# Tuning a minibinder against a bacterial rubrerythrin diiron-binding domain-containing protein

Target sequence: MILTEKETTAIKDLQTQEQSCIEKYNRYGKEAKDTVLKELFQNLEKEEKEHYQSLGKVLSGNVPTCNCNDRDGKNYSPQATYSALTDNEDKKNDCFLATDCIGTEKMVSSEYNSNVFKFSEPSLRKLLADIQIEEQNHAEMLYKYKTVNGMA

Starting binder sequence: GLAEYIDELRDAVESGDYDRDEMREAIRVVAAEFPGQEEALEFIERTDDEEDFQTAARAFLYWNWFKEKF

Co-folded model of the target and the binder:
Amino acid sequence: MILTEKETTAIKDLQTQEQSCIEKYNRYGKEAKDTVLKELFQNLEKEEKEHYQSLGKVLSGNVPTCNCNDRDGKNYSPQATYSALTDNEDKKNDCFLATDCIGTEKMVSSEYNSNVFKFSEPSLRKLLADIQIEEQNHAEMLYKYKTVNGMA
Amino acid sequence: GLAEYIDELRDAVESGDYDRDEMREAIRVVAAEFPGQEEALEFIERTDDEEDFQTAARAFLYWNWFKEKF
Repeated sequence: MILTEKETTAIKDLQTQEQSCIEKYNRYGKEAKDTVLKELFQNLEKEEKEHYQSLGKVLSGNVPTCNCNDRDGKNYSPQATYSALTDNEDKKNDCFLATDCIGTEKMVSSEYNSNVFKFSEPSLRKLLADIQIEEQNHAEMLYKYKTVNGMA
Repeated sequence: GLAEYIDELRDAVESGDYDRDEMREAIRVVAAEFPGQEEALEFIERTDDEEDFQTAARAFLYWNWFKEKF
């Protein structure tokens, strides 16, 4: 598969965005106080690494399949650590981290959505749609985390 | 509500249990609530390939569900 110059630039831009997500989830996974949130950030970091690697394969001329489940967000059911009455610095810190990451995932998902229909290769459109949906699942998981912990 | 309606459409597309012309009509109903998606709608209206249709419908429905829900 051969990408046009515009397509190549778009994939490189998406890959740069994935690298930023990897670094954010790595740092926030260390900063989170709640073990449930740490584990979520570690899992999300791993998934963003997979997105980064997939886009790298596209730049090499190969379109991988995403090992994705569109319903991962729906199926996520975290245990609560904090109650609605908890009012401490650990909860405030974790709330900030989760909230910031939701904003990031909204932006990243939007970037994928705006690009899906711009590519001529059907398998590449599918890959980008799969990743778009996975980023939306990430935001849903973070929302659920905040909700069960009385942060929403 | 609208989010629940879109969620039902997402389920139908994911399972493959839909008629393509009926799904196009449902997508037009959703699109009336979310202007500015002309590129996606043109693609969905014109594609003859089932896999491409499913891809486009998934991307559209998940995005609009996401915007409505969050």

The structures and effects described here came from computational prediction, and binding was never measured.

## The target's helical face and Asp70–Arg71 loop

The first mutant, Trp63→Ala + Phe66→Asn, left predicted affinity about the same. In the binder's helix 4, Trp63 had lain across the target's Ser109, Ser110 and Asn113, whereas alanine only grazed the surface. Asn66 kept the phenylalanine's contact with target Gln136 but not those with Lys106 and Ala139. A new hydrogen bond from binder Tyr62 to the backbone of target Asp70 may have offset the losses. The starting design remained the parent sequence.

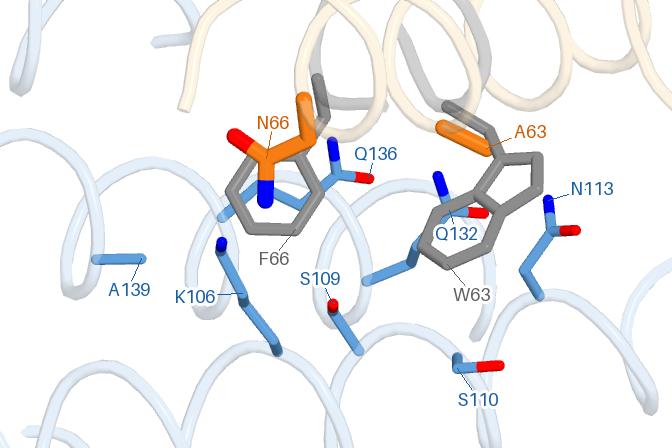
Trp63→Ala + Phe66→Asn, with old side chains in gray, new ones in orange, and target residues including Lys106, Asn113 and Gln136 in blue. Throughout, dashed lines are the polar contacts of just the one model drawn; the description keeps to bonds found in a majority of the models.

With Glu14→Val, in helix 1, predicted affinity rose. The glutamate had rested against the target's Arg71 and formed a salt bridge with it, while valine sat against neighboring Asp70. Exposed salt bridges often contribute little, and a small neutral side chain may have been a better fit beside that acidic residue. This mutant became the parent sequence.

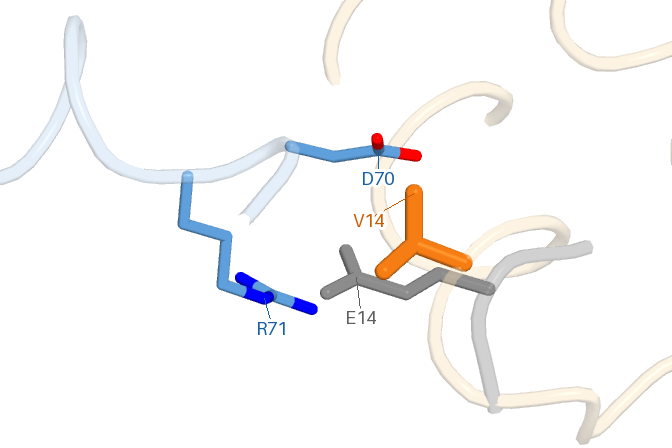
Glu14→Val beside target Asp70 and Arg71.

Predicted affinity fell sharply for Asp7→Glu + Arg58→Gln. Binder Arg58, in helix 4, had formed salt bridges with the target's Asp70 and Asp130. Glutamine still touched Ile133 and hydrogen-bonded to Asp70, but had no charge to offer the acids. In helix 1, Glu7 lost the aspartate's salt bridge to target Lys74, and binder Val14 and Glu39 also lost contacts. Lost charge pairing was a plausible cause, though the edits' shares could not be separated, and both were dropped.

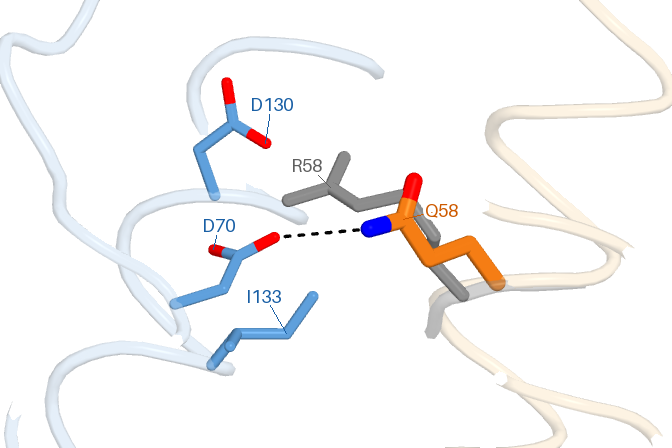
Arg58→Gln with target Asp70, Asp130 and Ile133.

## Around the target's Phe117

Ala59→His lowered predicted affinity. The alanine, in helix 4, had made a backbone hydrogen bond to the target's Gln132. Histidine hydrogen-bonded to Asn113 and Gln132 and pressed against Val116, Phe117 and Ala129. Those added contacts did not explain the decline, although a polar ring might have been costly to accommodate in so close a space. Alanine stayed.

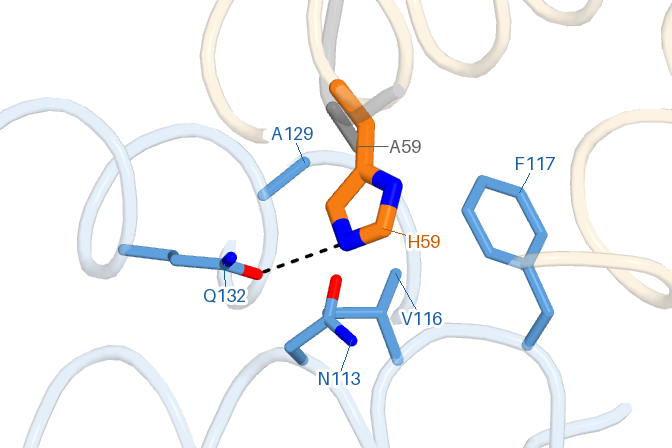
Ala59→His among target Asn113, Val116, Phe117, Ala129 and Gln132.

Ala40→Leu, in helix 3, also gave lower predicted affinity and was discarded. Either side chain touched the target's Phe117. With leucine present, binder Thr55 and Ala59 gained contact with that ring, while binder Glu39 lost both its contact there and its salt bridge to target Lys118. The extra bulk may have shifted how the helices sat around the ring.

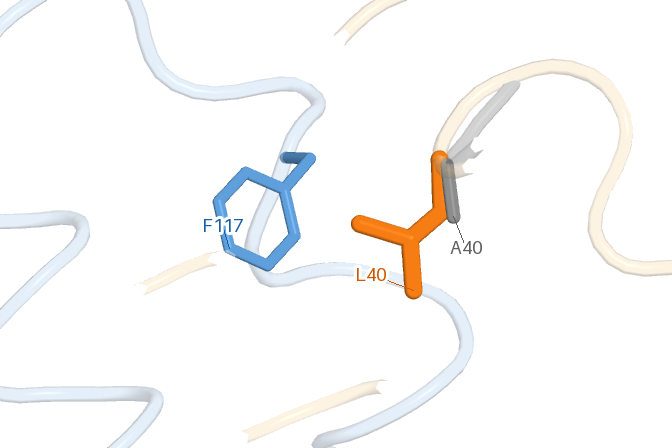
Ala40→Leu against target Phe117.

## Along helix 4 and across to helix 1

Glu51→Val + Tyr62→Phe made little difference to predicted affinity, so the parent sequence stood. Binder Glu51 had only brushed the target's Lys126, and valine found no lasting partner. Phe62 retained the tyrosine's packing against target Asp70 and Ile133 but lacked the hydroxyl to bond with the Asp70 backbone. Binder Asp11 also lost its salt bridge to target Arg71. Neither polar interaction appeared essential in this setting.

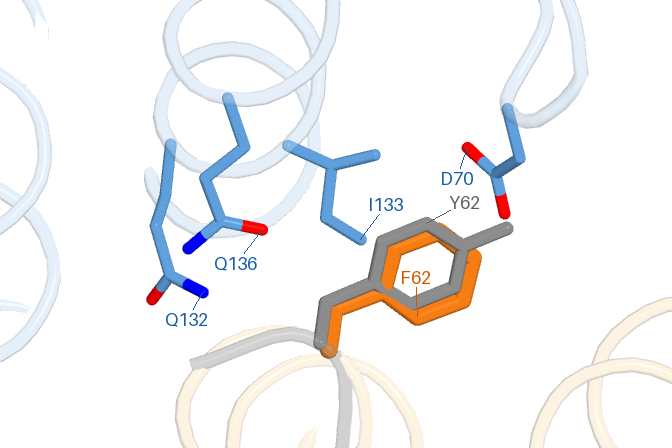
Tyr62→Phe near target Asp70, Ile133 and Gln136.

For Glu51→Ile + Phe70→Asp, predicted affinity was lower, and neither edit was kept. Position 51 remained at the margin of the interface. Phe70, the binder's last residue, had lain against the target's Glu140 and Tyr143 and made a backbone hydrogen bond to Lys106. Aspartate exchanged all of that for a salt bridge to Lys106. Losing the ring seemed the likelier cause, although it was not tested alone.

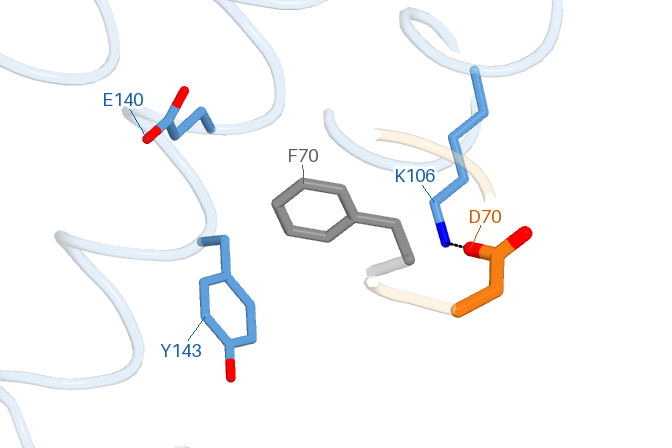
Phe70→Asp with target Lys106, Glu140 and Tyr143.

Asp11→Gln + Ala56→Val left predicted affinity essentially level and was not adopted. Gln11 gave up the aspartate's salt bridges to target Arg71 and Lys74, while Val56 met target Phe117 as alanine had. Elsewhere in the binder, Ile44 reached Phe117 and Ala59 engaged target Asn113 and Val116, but Val14 and Glu39 lost their contacts. The gains and losses may simply have canceled.

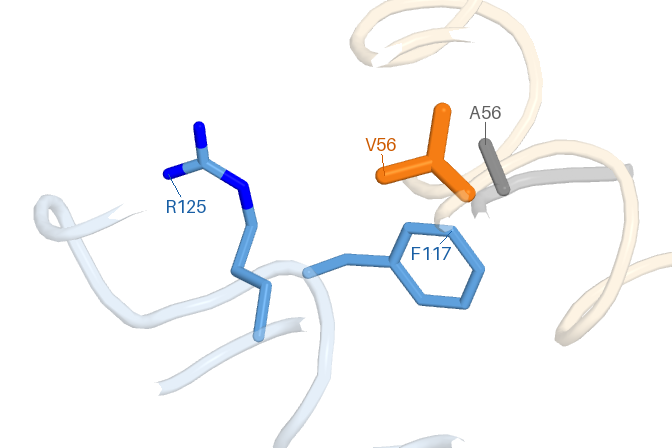
Ala56→Val beside target Phe117 and Arg125.

Predicted affinity was higher with Arg10→Ile + Tyr62→His. Binder Arg10 had had no stable partner, whereas isoleucine leaned against the target's Arg71, and its neighbor Asp7 gained a salt bridge and a backbone hydrogen bond to that arginine. Removing a positive charge near Arg71 may have helped the loop settle against helix 1. His62 preserved the packing against target Asp70 and Ile133, hydrogen-bonded to Asp70 and added a backbone hydrogen bond to Gln136. Neither edit could be credited separately, and both entered the parent sequence.

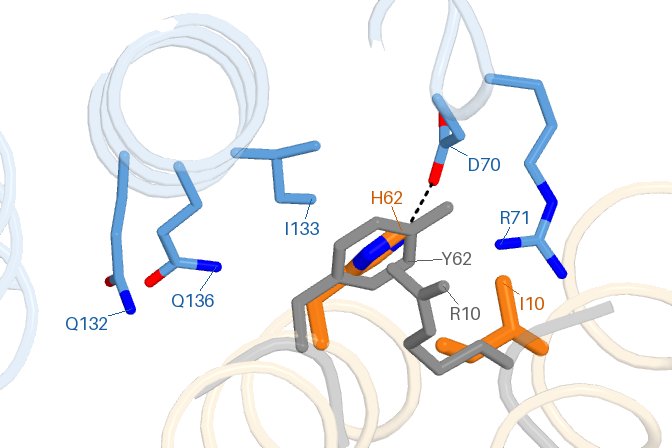
Arg10→Ile + Tyr62→His with target Asp70, Arg71, Ile133 and Gln136.

## The rim of the interface

Reversing a charge in helix 3 with Glu39→Lys hardly moved predicted affinity. The glutamate had rested against the target's Lys118, and the lysine lay against Phe117 instead. A flexible side chain at the edge could probably keep clear of the like charge. The parent sequence kept glutamate.

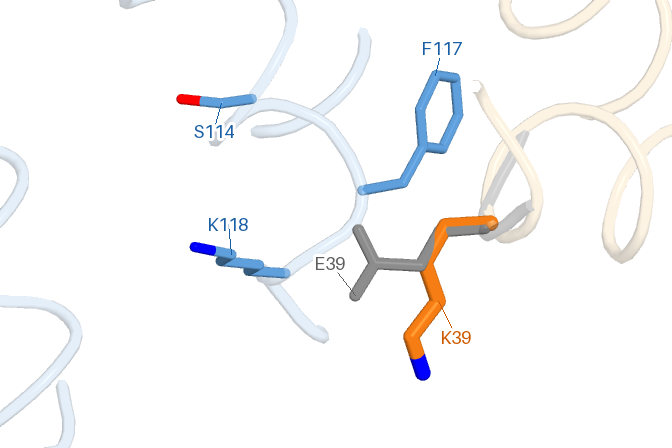
Glu39→Lys near target Ser114, Phe117 and Lys118.

Phe66→Leu gave much the same predicted affinity and was set aside. Leucine still reached the target's Lys106 and Gln136, though not Ala139, and binder Phe70 now rested against Lys106 too. As the earlier asparagine had suggested, this position did not seem to need an aromatic ring.

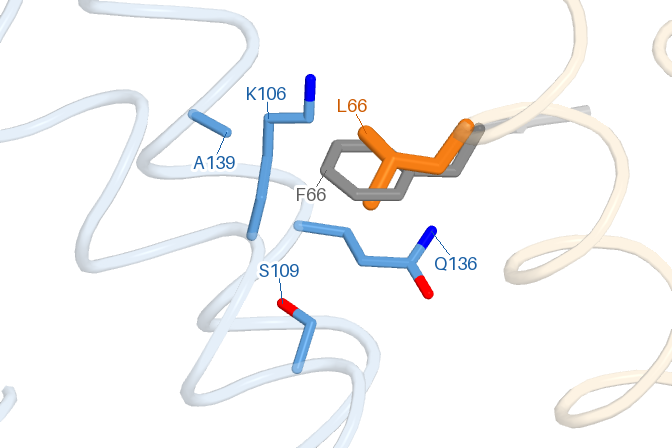
Phe66→Leu with target Lys106, Gln136 and Ala139.

Predicted affinity also held steady after Asp11→Gly, which was not carried forward. The salt bridge to the target's Arg71 disappeared, leaving only a glancing contact. Together with the glutamine result, this suggested that the charge at binder position 11 was dispensable.

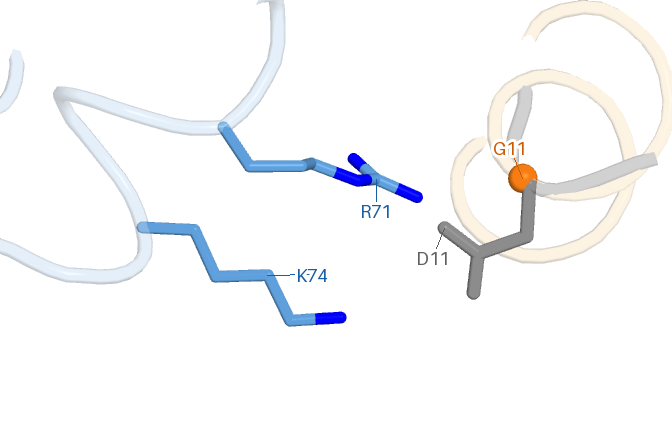
Asp11→Gly beside target Arg71 and Lys74.

Asp52→Glu + Thr55→Asn, early in helix 4, produced no clear change in predicted affinity. The longer Glu52 kept the salt bridge to the target's Arg125 and also touched Pro122, while Asn55 sat against Lys126 as threonine had. The main interactions survived, and the parent sequence was unchanged.

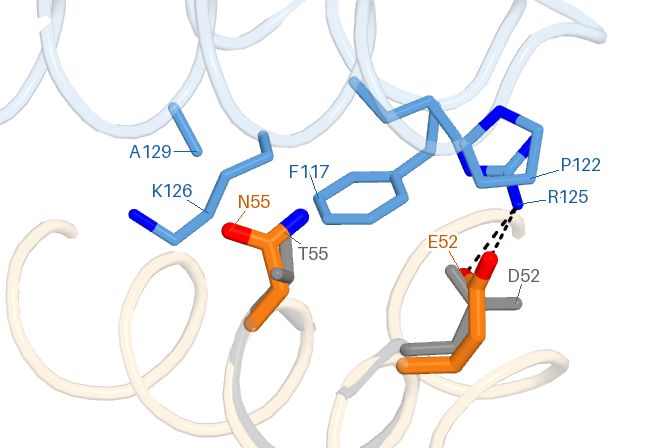
Asp52→Glu + Thr55→Asn with target Pro122, Arg125 and Lys126.

With Gln37→Ser + Thr55→Glu, predicted affinity again stayed near that of the parent sequence, which was retained. Serine, in a binder loop, lost the glutamine's hydrogen bond to the target's Asn113. Glu55 added a salt bridge to target Lys126 but also came close to Asp130, so attraction and repulsion may have roughly balanced.

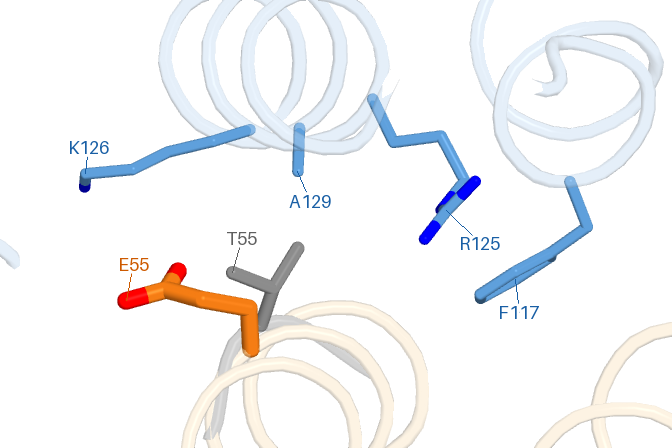
Thr55→Glu near target Arg125, Lys126 and Ala129.

## Helix 4 and its helix 3 neighbor

Arg58→Lys + Phe66→Tyr reduced predicted affinity, and both edits were dropped. Lysine reproduced the arginine's salt bridges to the target's Asp70 and Asp130 and its contact with Ile133. Tyr66 kept target Gln136 and Ala139 but lost Lys106, and binder His62 lost its backbone hydrogen bond to Gln136. Since Asn66 had also lost Lys106 without evident penalty, the contacts gave no clear explanation. Arginine's broader hydrogen-bonding group may have mattered, but the added hydroxyl could not be ruled out.

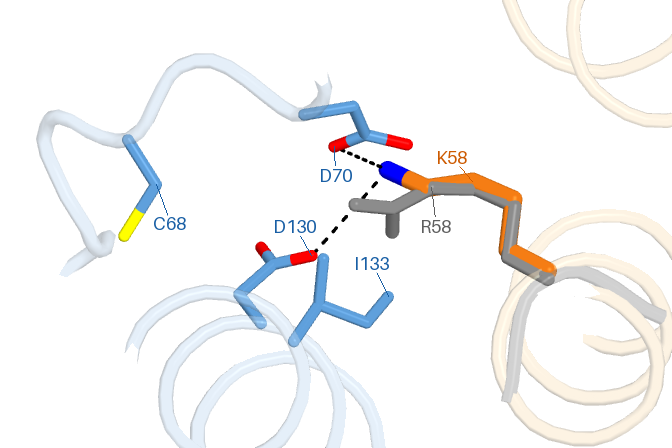
Arg58→Lys with target Asp70, Asp130 and Ile133.

Glu39→Asp had no appreciable effect on predicted affinity and was not kept. The shorter acid traded firm contact with the target's Lys118 for a faint approach to Phe117 and Lys118. As with lysine, little appeared to depend on this side chain.

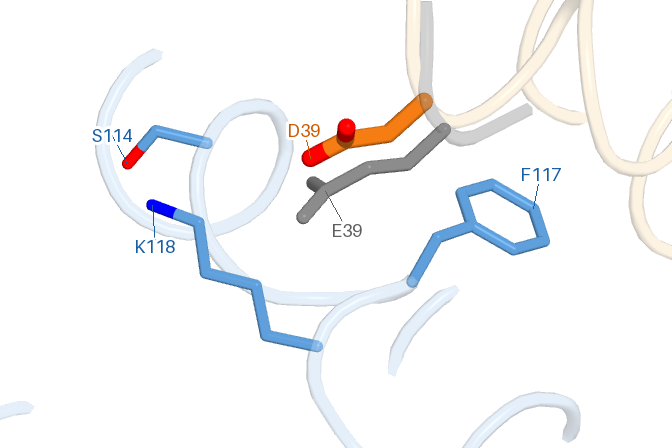
Glu39→Asp near target Phe117 and Lys118.

Trp63→Phe left predicted affinity about where it had been, and tryptophan stayed. The smaller ring still covered the target's Ser110 and Asn113 but no longer reached Ser109. Binder Ala59 regained its backbone hydrogen bond to target Gln132 while losing contact with Phe117. Like the earlier alanine, this suggested that the full tryptophan ring was not required.

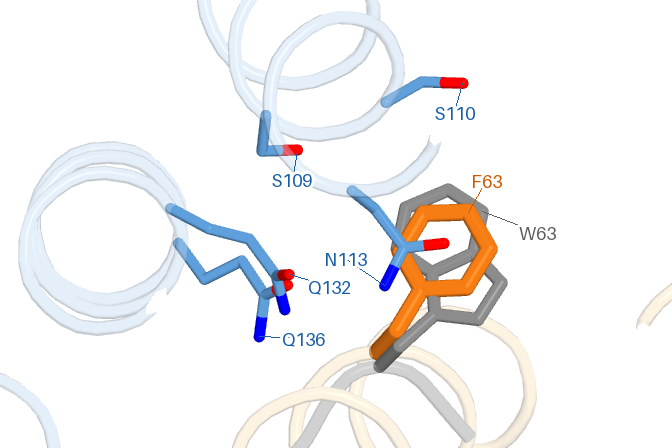
Trp63→Phe over target Ser109, Ser110 and Asn113.

## What this target wants from a binder

The best design carried Arg10→Ile + Glu14→Val + Tyr62→His. Its predicted affinity was higher than the starting design's, and its interface was modelled with confidence.

Final binder sequence: GLAEYIDELIDAVVSGDYDRDEMREAIRVVAAEFPGQEEALEFIERTDDEEDFQTAARAFLHWNWFKEKF

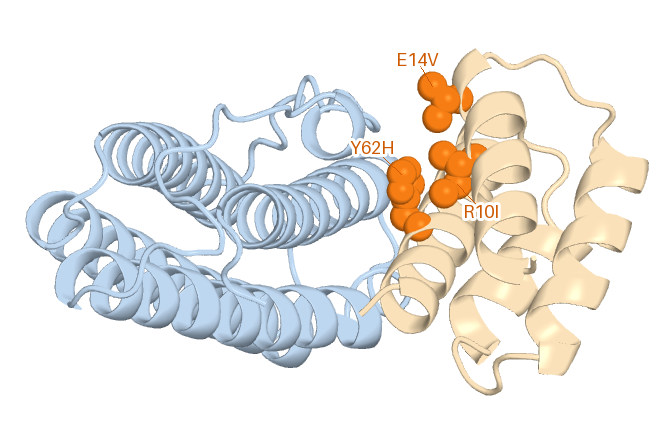
The final complex, with the target in pale blue, the binder in pale orange and side chains that differ from the start as orange spheres.

At the target's Asp70–Arg71 loop, the predictions favored valine at binder position 14 and, as a pair, isoleucine at 10 and histidine at 62. They also favored keeping Arg58 between target Asp70 and Asp130, Asp7 facing Arg71 and Lys74, and aromatic Phe70 against Glu140 and Tyr143, although those residues were only changed alongside others.

Around target Phe117, the predictions favored small side chains at binder positions 40 and 59, while 56 tolerated valine in a paired edit. Binder Phe43 against Phe117 and an acid at 52 facing target Arg125 were constant features, though their necessity went untested. Positions 11, 39, 55 and 63 were forgiving, and 66 accepted leucine.

The changes to avoid, on these predictions, were added bulk at 40 or 59, replacing Arg58, and trading the terminal ring for a charge. More contacts or a new salt bridge did not reliably raise predicted affinity.